# Antibody Fv substitutions against an Actinomycetes VOC domain-containing protein

Target, a VOC domain-containing protein from Actinomycetes: MTVTLNHTIVPAADHREAARFFASVMGLEELPPAGRNGHFAPVRVNDTLTLDFMTVTDPEGHHLAFDVDPATFDAILSRIRTAGIPYGNDPTRPDNSRTDHPLCPRGLFFQDETGNLYEVMSPA

Starting Fv, with VH and VL each numbered sequentially: VH: EVQLVESGGGLVQPGGSLRLSCAASGFSISDYDMHWVRQAPGKGLEWVASINDDGDYISYADSVKGRFTISADTSKNTAYLQMNSLRAEDTAVYYCARDSEYEDDDPYYIGYRIDYWGQGTLVTVSS VL: DIQMTQSPSSLSASVGDRVTITCRASQSISKDLAWYQQKPGKAPKLLIYSASTLQSGVPSRFSGSRSGTDFTLTISSLQPEDFATYYCQQNWDDILTFGQGTKVEIK

Predicted complex (target, then binder):
């Protein structure tokens, strides 16, 4: 018997903009609008997990952490650098442009305009 | 002074087409969901179609799927209902309606209400 | 589709009467129910949303309540301008459905 997280809501000031930003950085697929009247902008993370970005008033950002392989980490970092997105190795300083992470050989944090904190961790 | 003004109704033969327009003023349709709701003579209200504020989520009543198309042109602040393959049972007054979101104490609750209606435009489908 | 069964289909009442109209949903719709008033030849007008919240500008003699899937519109003291047809409408899903309507007539 296995329990897996199927989906969760990620709050946003503008759910379409937040989903596009996250999906473009992470290299993930945006799905068609879902939920009542399209109030979710879904992003498929993997075969079993979807993030539902939702516009809410005065959103409080969430902290989400992702394990990725080293090639995926390189691609994400390259897209972050090319787009000029601030990133860092510390959740309180996500703009120091460092990837030396205390829990893994490489990791980074970046934020969207809502203040959601996305953490990407690589084993090498 | 929110206003919705429908136009384009009239007499049409079965199998014909009409395009209804809903000109909005006092608000931008890009900020609200829009609906078409019809009422056959002497009958109740029947929802027909909806389009969300961004224009990327559209729904239809089963009775009109494949025949009617809802759309919006934000540059003209106007919603449309293209009606094809019309049938006698499509005879009705067609209302355009604006939907407003509201919130409660739960930040993940989104409520909806139709807060403004146009005056309606009559479509008669008859040989 | 969520069915909204409204009752009665019509009623006769006098000015000053307390009037109660009910609407039953075929499944749970939480509090996502609205009430509309429609006078002959006119568009519907929103009275109540979220089952019990009064729309701005609507007189306080109108009230709404919910018990499970049963919803009630009450007019505490009927006025001459309240003779009209009333509709409930669920907005739980993106396929909207209305009750059949209740015509309130002068006795």
């Amino acid at each position: 018997m296995t329990v897996t997280l199927n989906h969760t809501i990620v709050p946003a000031a503008d759910h379409r903009e937040a989903a596009r930003f996250f999906a473009s950085v992470m290299g993930l697929e945006e799905l068609p609008p879902a939920g009542r009247n399209g109030h979710f902008a879904p992003v498929r993370v993997n075969d079993t997990l979807t993030l539902d970005f939702m516009t809410v008033t005065d959103p409080e950002g969430h902290h989400l952490a992702f394990d990725v392989d080293p090639a995926t980490f390189d691609a994400i970092l390259s897209r972050i650098r090319t787009a000029g997105i601030p990133y860092g190795n510390d959740p309180t300083r996500p703009d120091n442009s460092r990837t030396d992470h205390p829990l893994c050989p490489r990791g980074l944090f970046f934020q969207d305009e809502t203040g959601n904190l996305y953490e990407v961790m690589s084993p090498a | 002074e929110v206003q919705l003004v429908e136009s384009g109704g009239g007499l049409v033969q079965p199998g014909g087409s009409l395009r209804l327009s809903c000109a909005a003023s006092g608000f931008s349709i890009s900020d609200y969901d829009m609906h078409w709701v019809r009422q056959a003579p002497g009958k109740g209200l029947e929802w027909v179609a909806s389009i969300n504020d961004d224009g990327d989520y559209i729904s239809y009543a089963d009775s009109v799927k494949g025949r009617f198309t809802i759309s919006a042109d934000t540059s003209k602040n106007t919603a449309y209902l293209q009606m094809n393959s019309l049938r006698a049972e499509d005879t009705a007054v067609y209302y355009c309606a604006r939907d407003s979101e509201y919130e409660d104490d739960d930040p993940y609750y989104i409520g909806y209400r139709i807060d403004y209606w146009g005056q309606g435009t009559l479509v008669t489908v008859s040989s | 589709d969520i069915q909204m069964t409204q009752s009665p289909s019509s009623l006769s009442a006098s000015v000053g009467d307390r009037v109660t109209i009910t609407c039953r949903a075929s499944q749970s719709i939480s509090k996502d129910l609205a009430w509309y008033q429609q006078k002959p030849g006119k568009a519907p007008k929103l009275l109540i949303y979220s089952a019990s919240t009064l729309q701005s500008g609507v007189p306080s003699r109108f009230s709404g309540s919910r018990s499970g899937t049963d919803f009630t519109l009450t007019i505490s003291s009927l006025q001459p301008e309240d003779f009209a047809t009333y509709y409930c409408q669920q907005n739980w899903d993106d396929i909207l459905t209305f009750g059949q309507g209740t015509k309130v007539e002068i006795k």

All structures, and all judgments of whether a substitution strengthened, weakened or maintained binding, came from computation rather than measurement.

## VH tyrosine 108 to valine

VH Tyr108, in CDR-H3, lay against the target's Ile9 and Val56 and formed a hydrogen bond with its His62. Changing it to valine was predicted to be severely damaging, and the parent sequence was kept. The mutant could not be placed reliably on the target. Valine is hydrophobic but short and has no hydroxyl, so it probably could neither cover the nonpolar patch nor reach the histidine.

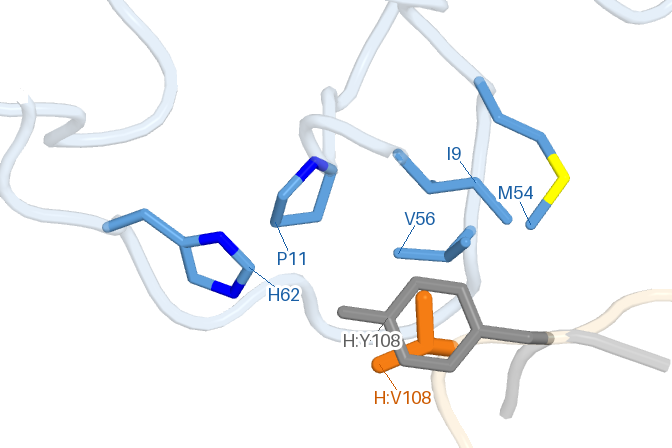
VH tyrosine 108 to valine near Ile9, Val56 and His62, with the old side chain in gray, the new one in orange and target residues in blue. Here and below, any dashes link polar atoms that lie close in one sampled model; the text goes by what most predictions agree on, which may be fewer bonds.

## VL aspartate 93 to threonine

In CDR-L3, VL Asp93 used its backbone to hydrogen-bond with the target's Arg36. Threonine was predicted to be tolerated, with no real gain, so the parent sequence stood. The bond persisted, suggesting that it did not depend on the side chain's negative charge.

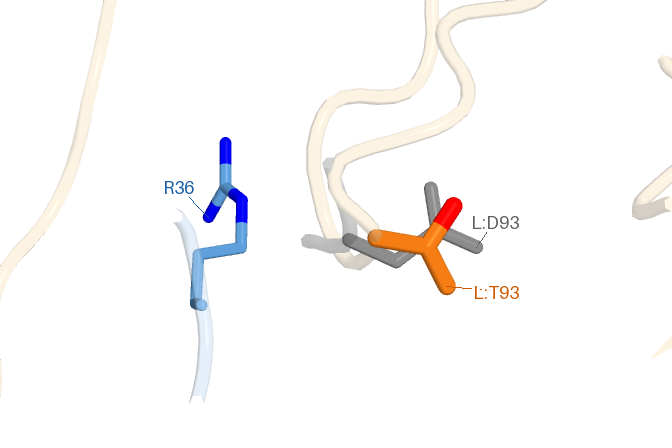
VL aspartate 93 to threonine beside the target's Arg36.

## VH tyrosine 112 to glutamate

This substitution replaced VH Tyr112, a CDR-H3 residue resting against the target's Arg36 and Asn37. The mutant underperformed in silico and was dropped. Its binding geometry was uncertain. Although glutamate can pair with arginine, that possibility apparently did not make up for losing a broad ring against the target loop.

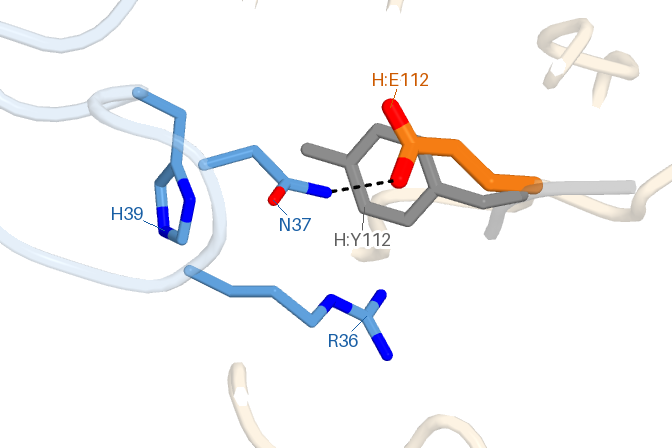
VH tyrosine 112 to glutamate with the target's Arg36, Asn37 and His39.

## VH tyrosine 57 to leucine and VH isoleucine 110 to leucine

VH Tyr57 in CDR-H2 contacted the target's Pro33, Asn37 and Gly38, while VH Ile110 in CDR-H3 sat against its His39 and Met54. With leucine at both positions, the mutant was a much poorer predicted binder and was discarded. No dependable model of the complex emerged. Leucine lacks tyrosine's flat face and branches differently from isoleucine, so either substitution, or both, could have spoiled a close fit.

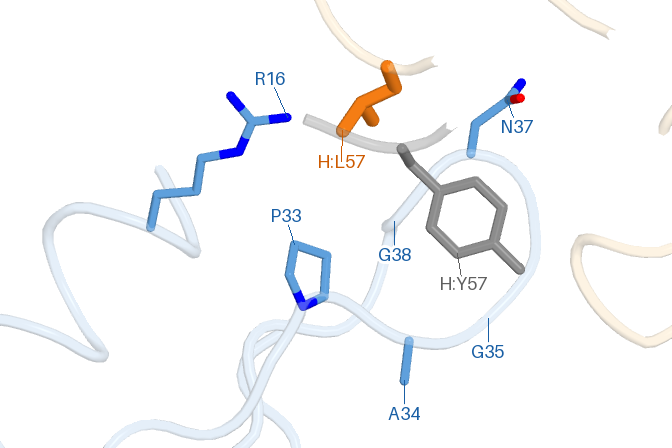
VH tyrosine 57 to leucine near the target's Pro33, Asn37 and Gly38.

## VH aspartate 56 to phenylalanine and VH tyrosine 108 to phenylalanine

VH Asp56 in CDR-H2 formed a salt bridge with the target's Arg16, and VH Tyr108 contacted its Ile9, Val56 and His62. Introducing phenylalanine at both was predicted to be damaging, leaving the parent sequence in place. The mutant's position on the target was unresolved. It lacked both the charge facing Arg16 and the hydroxyl available to His62, and the cost could not be divided between them.

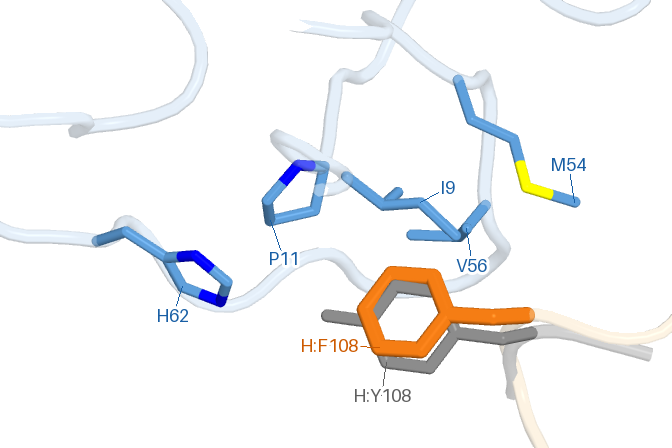
VH tyrosine 108 to phenylalanine near the target's Ile9, Val56 and His62.

## VL leucine 96 to isoleucine

VL Leu96 in CDR-L3 only grazed the target's Arg36. The isoleucine mutant performed about as well as the parent sequence in silico and was not adopted. Ile96 made no persistent target contact, so the original one had probably contributed little.

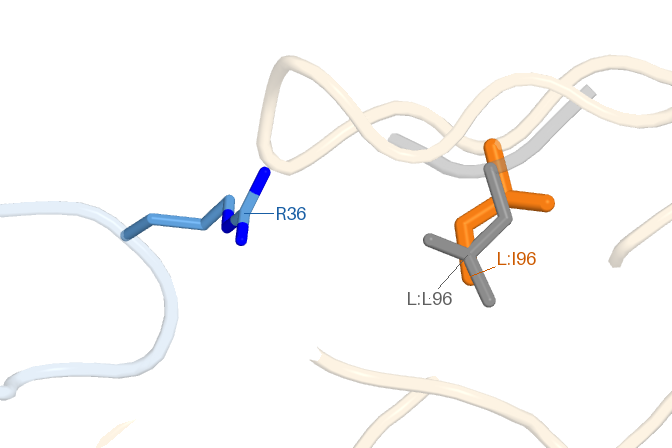
VL leucine 96 to isoleucine near the target's Arg36.

## VL isoleucine 95 to proline

The neighboring VL Ile95 had no consistent contact with the target. Proline here gave a poorer predicted binder, which was set aside. The complex could not be modelled with confidence, and no direct contact explained the decline. Proline restricts the backbone and may have distorted CDR-L3, whose residues 91 and 93 bonded to the target's Arg36.

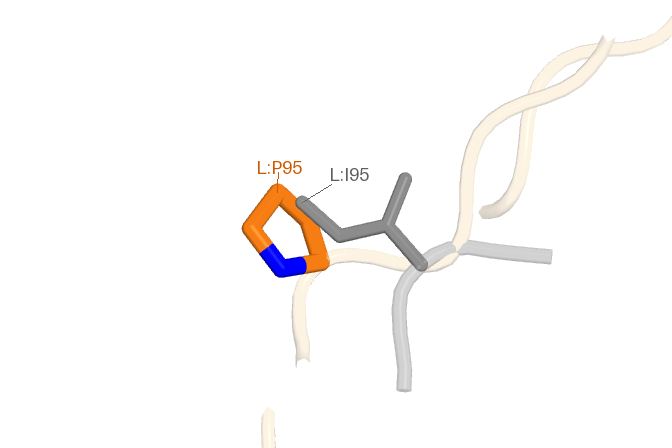
VL isoleucine 95 to proline, with no target residue close enough to be drawn.

## VH aspartate 33 to histidine and VH aspartate 54 to asparagine

VH Asp33 in CDR-H1 hydrogen-bonded to the target's Asn37. VH Asp54 in CDR-H2 lay against the target's Arg16 and formed a salt bridge with it. Replacing them with histidine and asparagine, respectively, was predicted to be advantageous, and this mutant became the parent sequence.

His33 leaned against Asn37 without the hydrogen bond, and Asn54 stayed against Arg16 without the salt bridge. Elsewhere, the backbone of VH Ile110 gained a hydrogen bond to the target's Arg36, and VH Tyr112 gained one to that arginine's backbone. The pair may have let CDR-H3 settle more closely onto the target loop, although neither substitution could be credited alone.

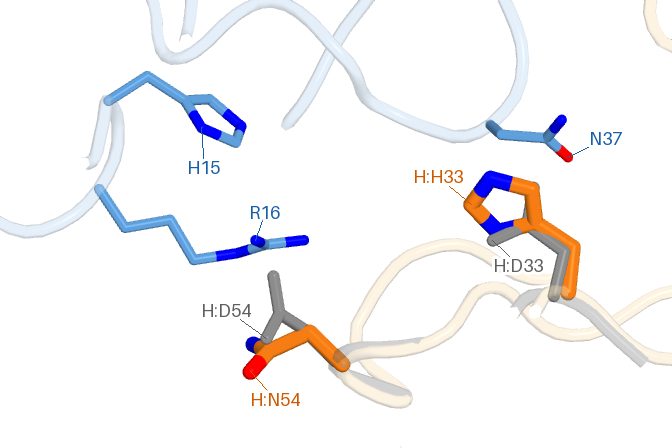
VH aspartate 54 to asparagine and aspartate 33 to histidine with the target's His15, Arg16 and Asn37.

## VL asparagine 91 to threonine and VL tryptophan 92 to tyrosine

Both CDR-L3 residues faced the target's Arg36, VL Asn91 through a backbone hydrogen bond and VL Trp92 through a marginal contact. The mutant carrying Thr91 and Tyr92 outperformed the parent sequence in silico and replaced it.

The new residues interacted much as the old ones had. However, VL Asp94 now touched Arg36 and VH Tyr57 reached the target's Ala34, while the VH Ile110 backbone bond disappeared. The benefit may therefore have come from a small repositioning of the interface, with each substitution's share unknown.

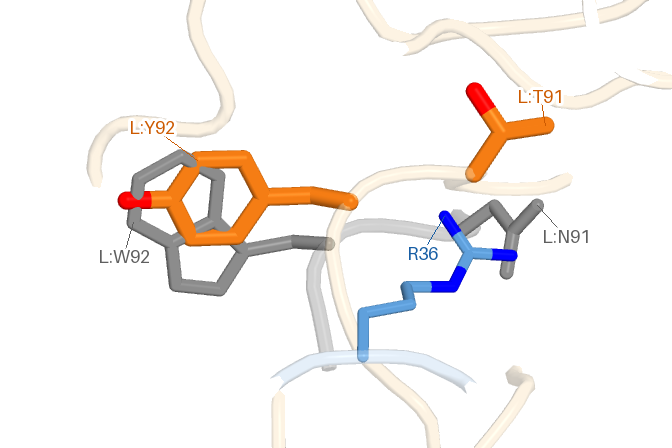
VL asparagine 91 to threonine and tryptophan 92 to tyrosine beside the target's Arg36.

## VH aspartate 53 to glycine and VH tyrosine 108 to aspartate

VH Asp53 in CDR-H2 brushed the target's Arg16. VH Tyr108 still covered the target's Ile9 and Val56, though it no longer bonded to His62. Glycine at 53 with aspartate at 108 underperformed badly in silico and was not retained. No trustworthy bound arrangement was found. A short, charged side chain would suit that nonpolar patch poorly, consistent with the valine result, but glycine could also have loosened CDR-H2.

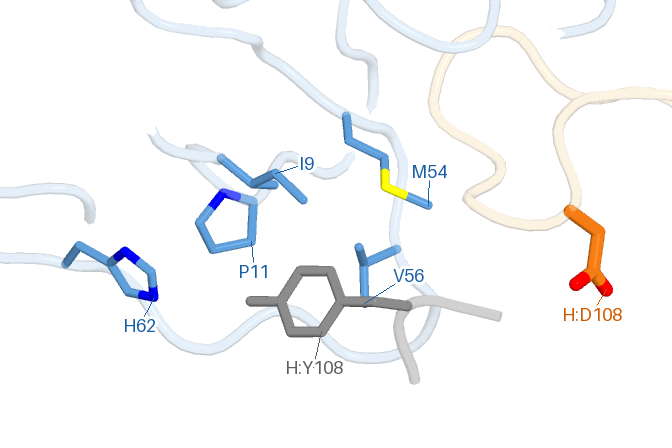
VH tyrosine 108 to aspartate, laid onto the earlier design's pose, near the target's Ile9, Val56 and His62.

## VL threonine 91 to glutamate

VL Thr91 held the target's Arg36 through its backbone. Glutamate was predicted to be tolerated without improving binding, and threonine stayed. The backbone bond survived, no salt bridge appeared, and VL Asp94 lost its contact with Arg36. Since asparagine, threonine and glutamate all supported the bond, main-chain placement seemed to matter most here.

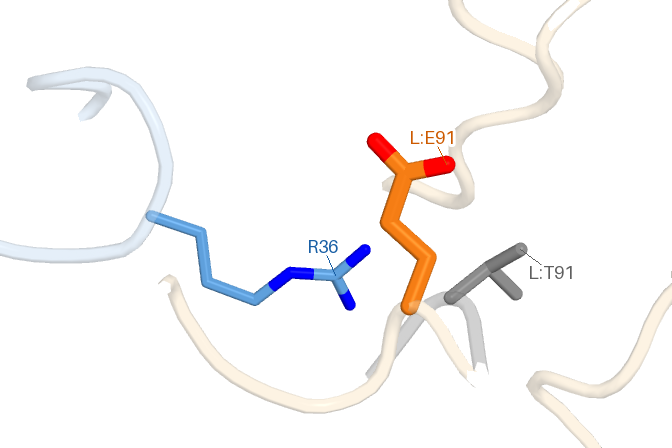
VL threonine 91 to glutamate beside the target's Arg36.

## VH aspartate 99 to glutamate

VH Asp99, at the base of CDR-H3, made no sustained contact with the target. Lengthening it to glutamate produced a better predicted binder, which became the parent sequence. Glu99 formed a salt bridge with the target's Arg36 and a hydrogen bond with its Asn37. The extra methylene probably brought the same negative charge within reach of both partners.

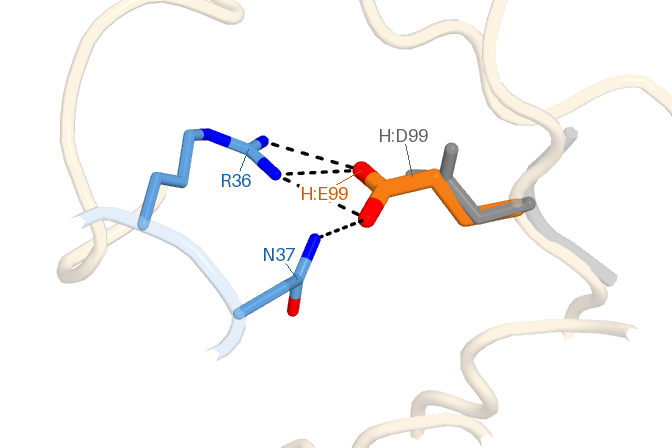
VH aspartate 99 to glutamate with the target's Arg36 and Asn37.

## VH isoleucine 110 to valine and VH tyrosine 112 to proline

VH Ile110 rested against the target's His39 and Met54. VH Tyr112 lay along its Arg36 and Asn37 and hydrogen-bonded to the Arg36 backbone. Valine at 110 with proline at 112 was predicted to be highly damaging, and the parent sequence was retained. The mutant had no well-defined binding mode. Valine offered less nonpolar surface, while proline removed the aromatic ring and could have bent CDR-H3; either might have been responsible.

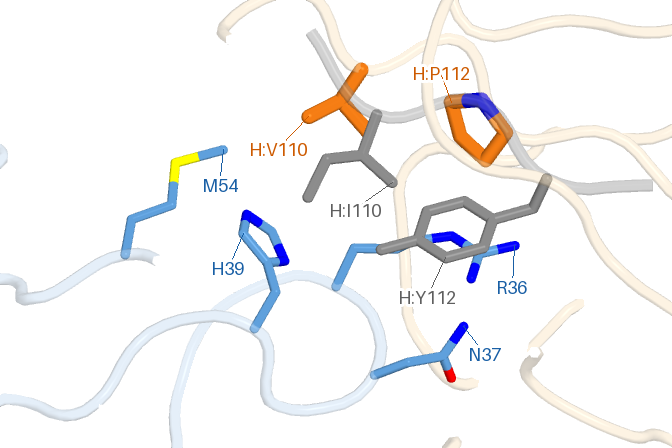
VH tyrosine 112 to proline and isoleucine 110 to valine near the target's Arg36, Asn37, His39 and Met54.

## VL aspartate 93 to glutamate

VL Asp93, still bonded through its backbone to the target's Arg36, was changed to glutamate. Predicted binding was essentially unchanged, so aspartate remained. As with threonine, the backbone bond was preserved. Extra length added no salt bridge here, presumably because the side chain was not positioned to use it.

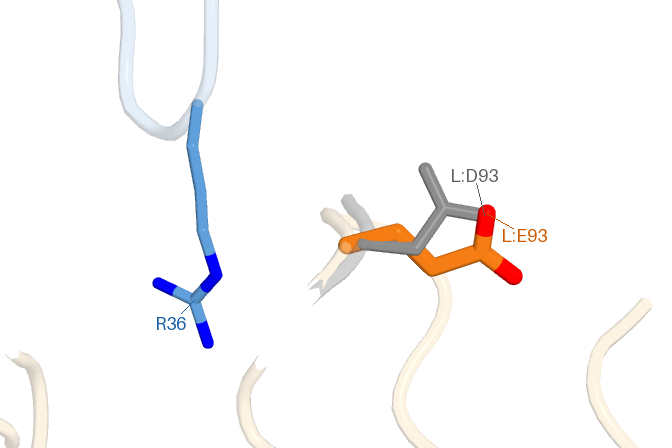
VL aspartate 93 to glutamate beside the target's Arg36.

## The resulting Fv and what the predictions favored

Best design overall: VH: EVQLVESGGGLVQPGGSLRLSCAASGFSISDYHMHWVRQAPGKGLEWVASINDNGDYISYADSVKGRFTISADTSKNTAYLQMNSLRAEDTAVYYCARESEYEDDDPYYIGYRIDYWGQGTLVTVSS VL: DIQMTQSPSSLSASVGDRVTITCRASQSISKDLAWYQQKPGKAPKLLIYSASTLQSGVPSRFSGSRSGTDFTLTISSLQPEDFATYYCQQTYDDILTFGQGTKVEIK

It carried VH His33, Asn54 and Glu99 together with VL Thr91 and Tyr92. It was a far better predicted binder than the starting Fv, with a confidently modelled interface.

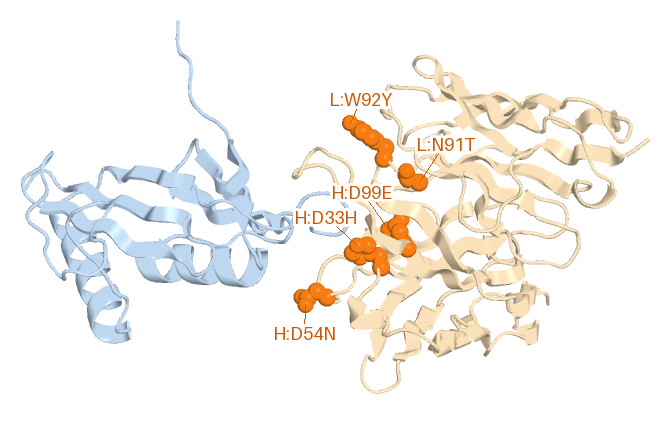
The final complex, with the target in pale blue, the binder in pale orange and side chains that differ from the start as orange spheres.

The predictions favored surrounding the target loop containing Arg36 and Asn37. The clearest preference was for glutamate at VH 99, long enough to engage both. VH His33, Asn52 and Tyr57 also met Asn37, and VH Tyr112 supplied an aromatic surface against both residues. VL 91 and 93 bound Arg36 through their backbones and accepted varied polar side chains, while VL Asp94 touched Arg36 and bonded to the Asn37 backbone.

Beyond that loop, the predictions favored tyrosine at VH 108 over the target's Ile9 and Val56. The best design also kept VH Ile110 against His39 and Met54, VH Asp56 paired with Arg16, and VH Glu103 bonded to Thr57. The first two were varied only alongside other substitutions, and the last was untested.

The changes to avoid, by these predictions, were shrinking VH Tyr108, replacing the ring of VH Tyr112 and placing proline at VL 95. Added negative charge near the target's Arg36 appeared worthwhile only where it could actually reach its partner.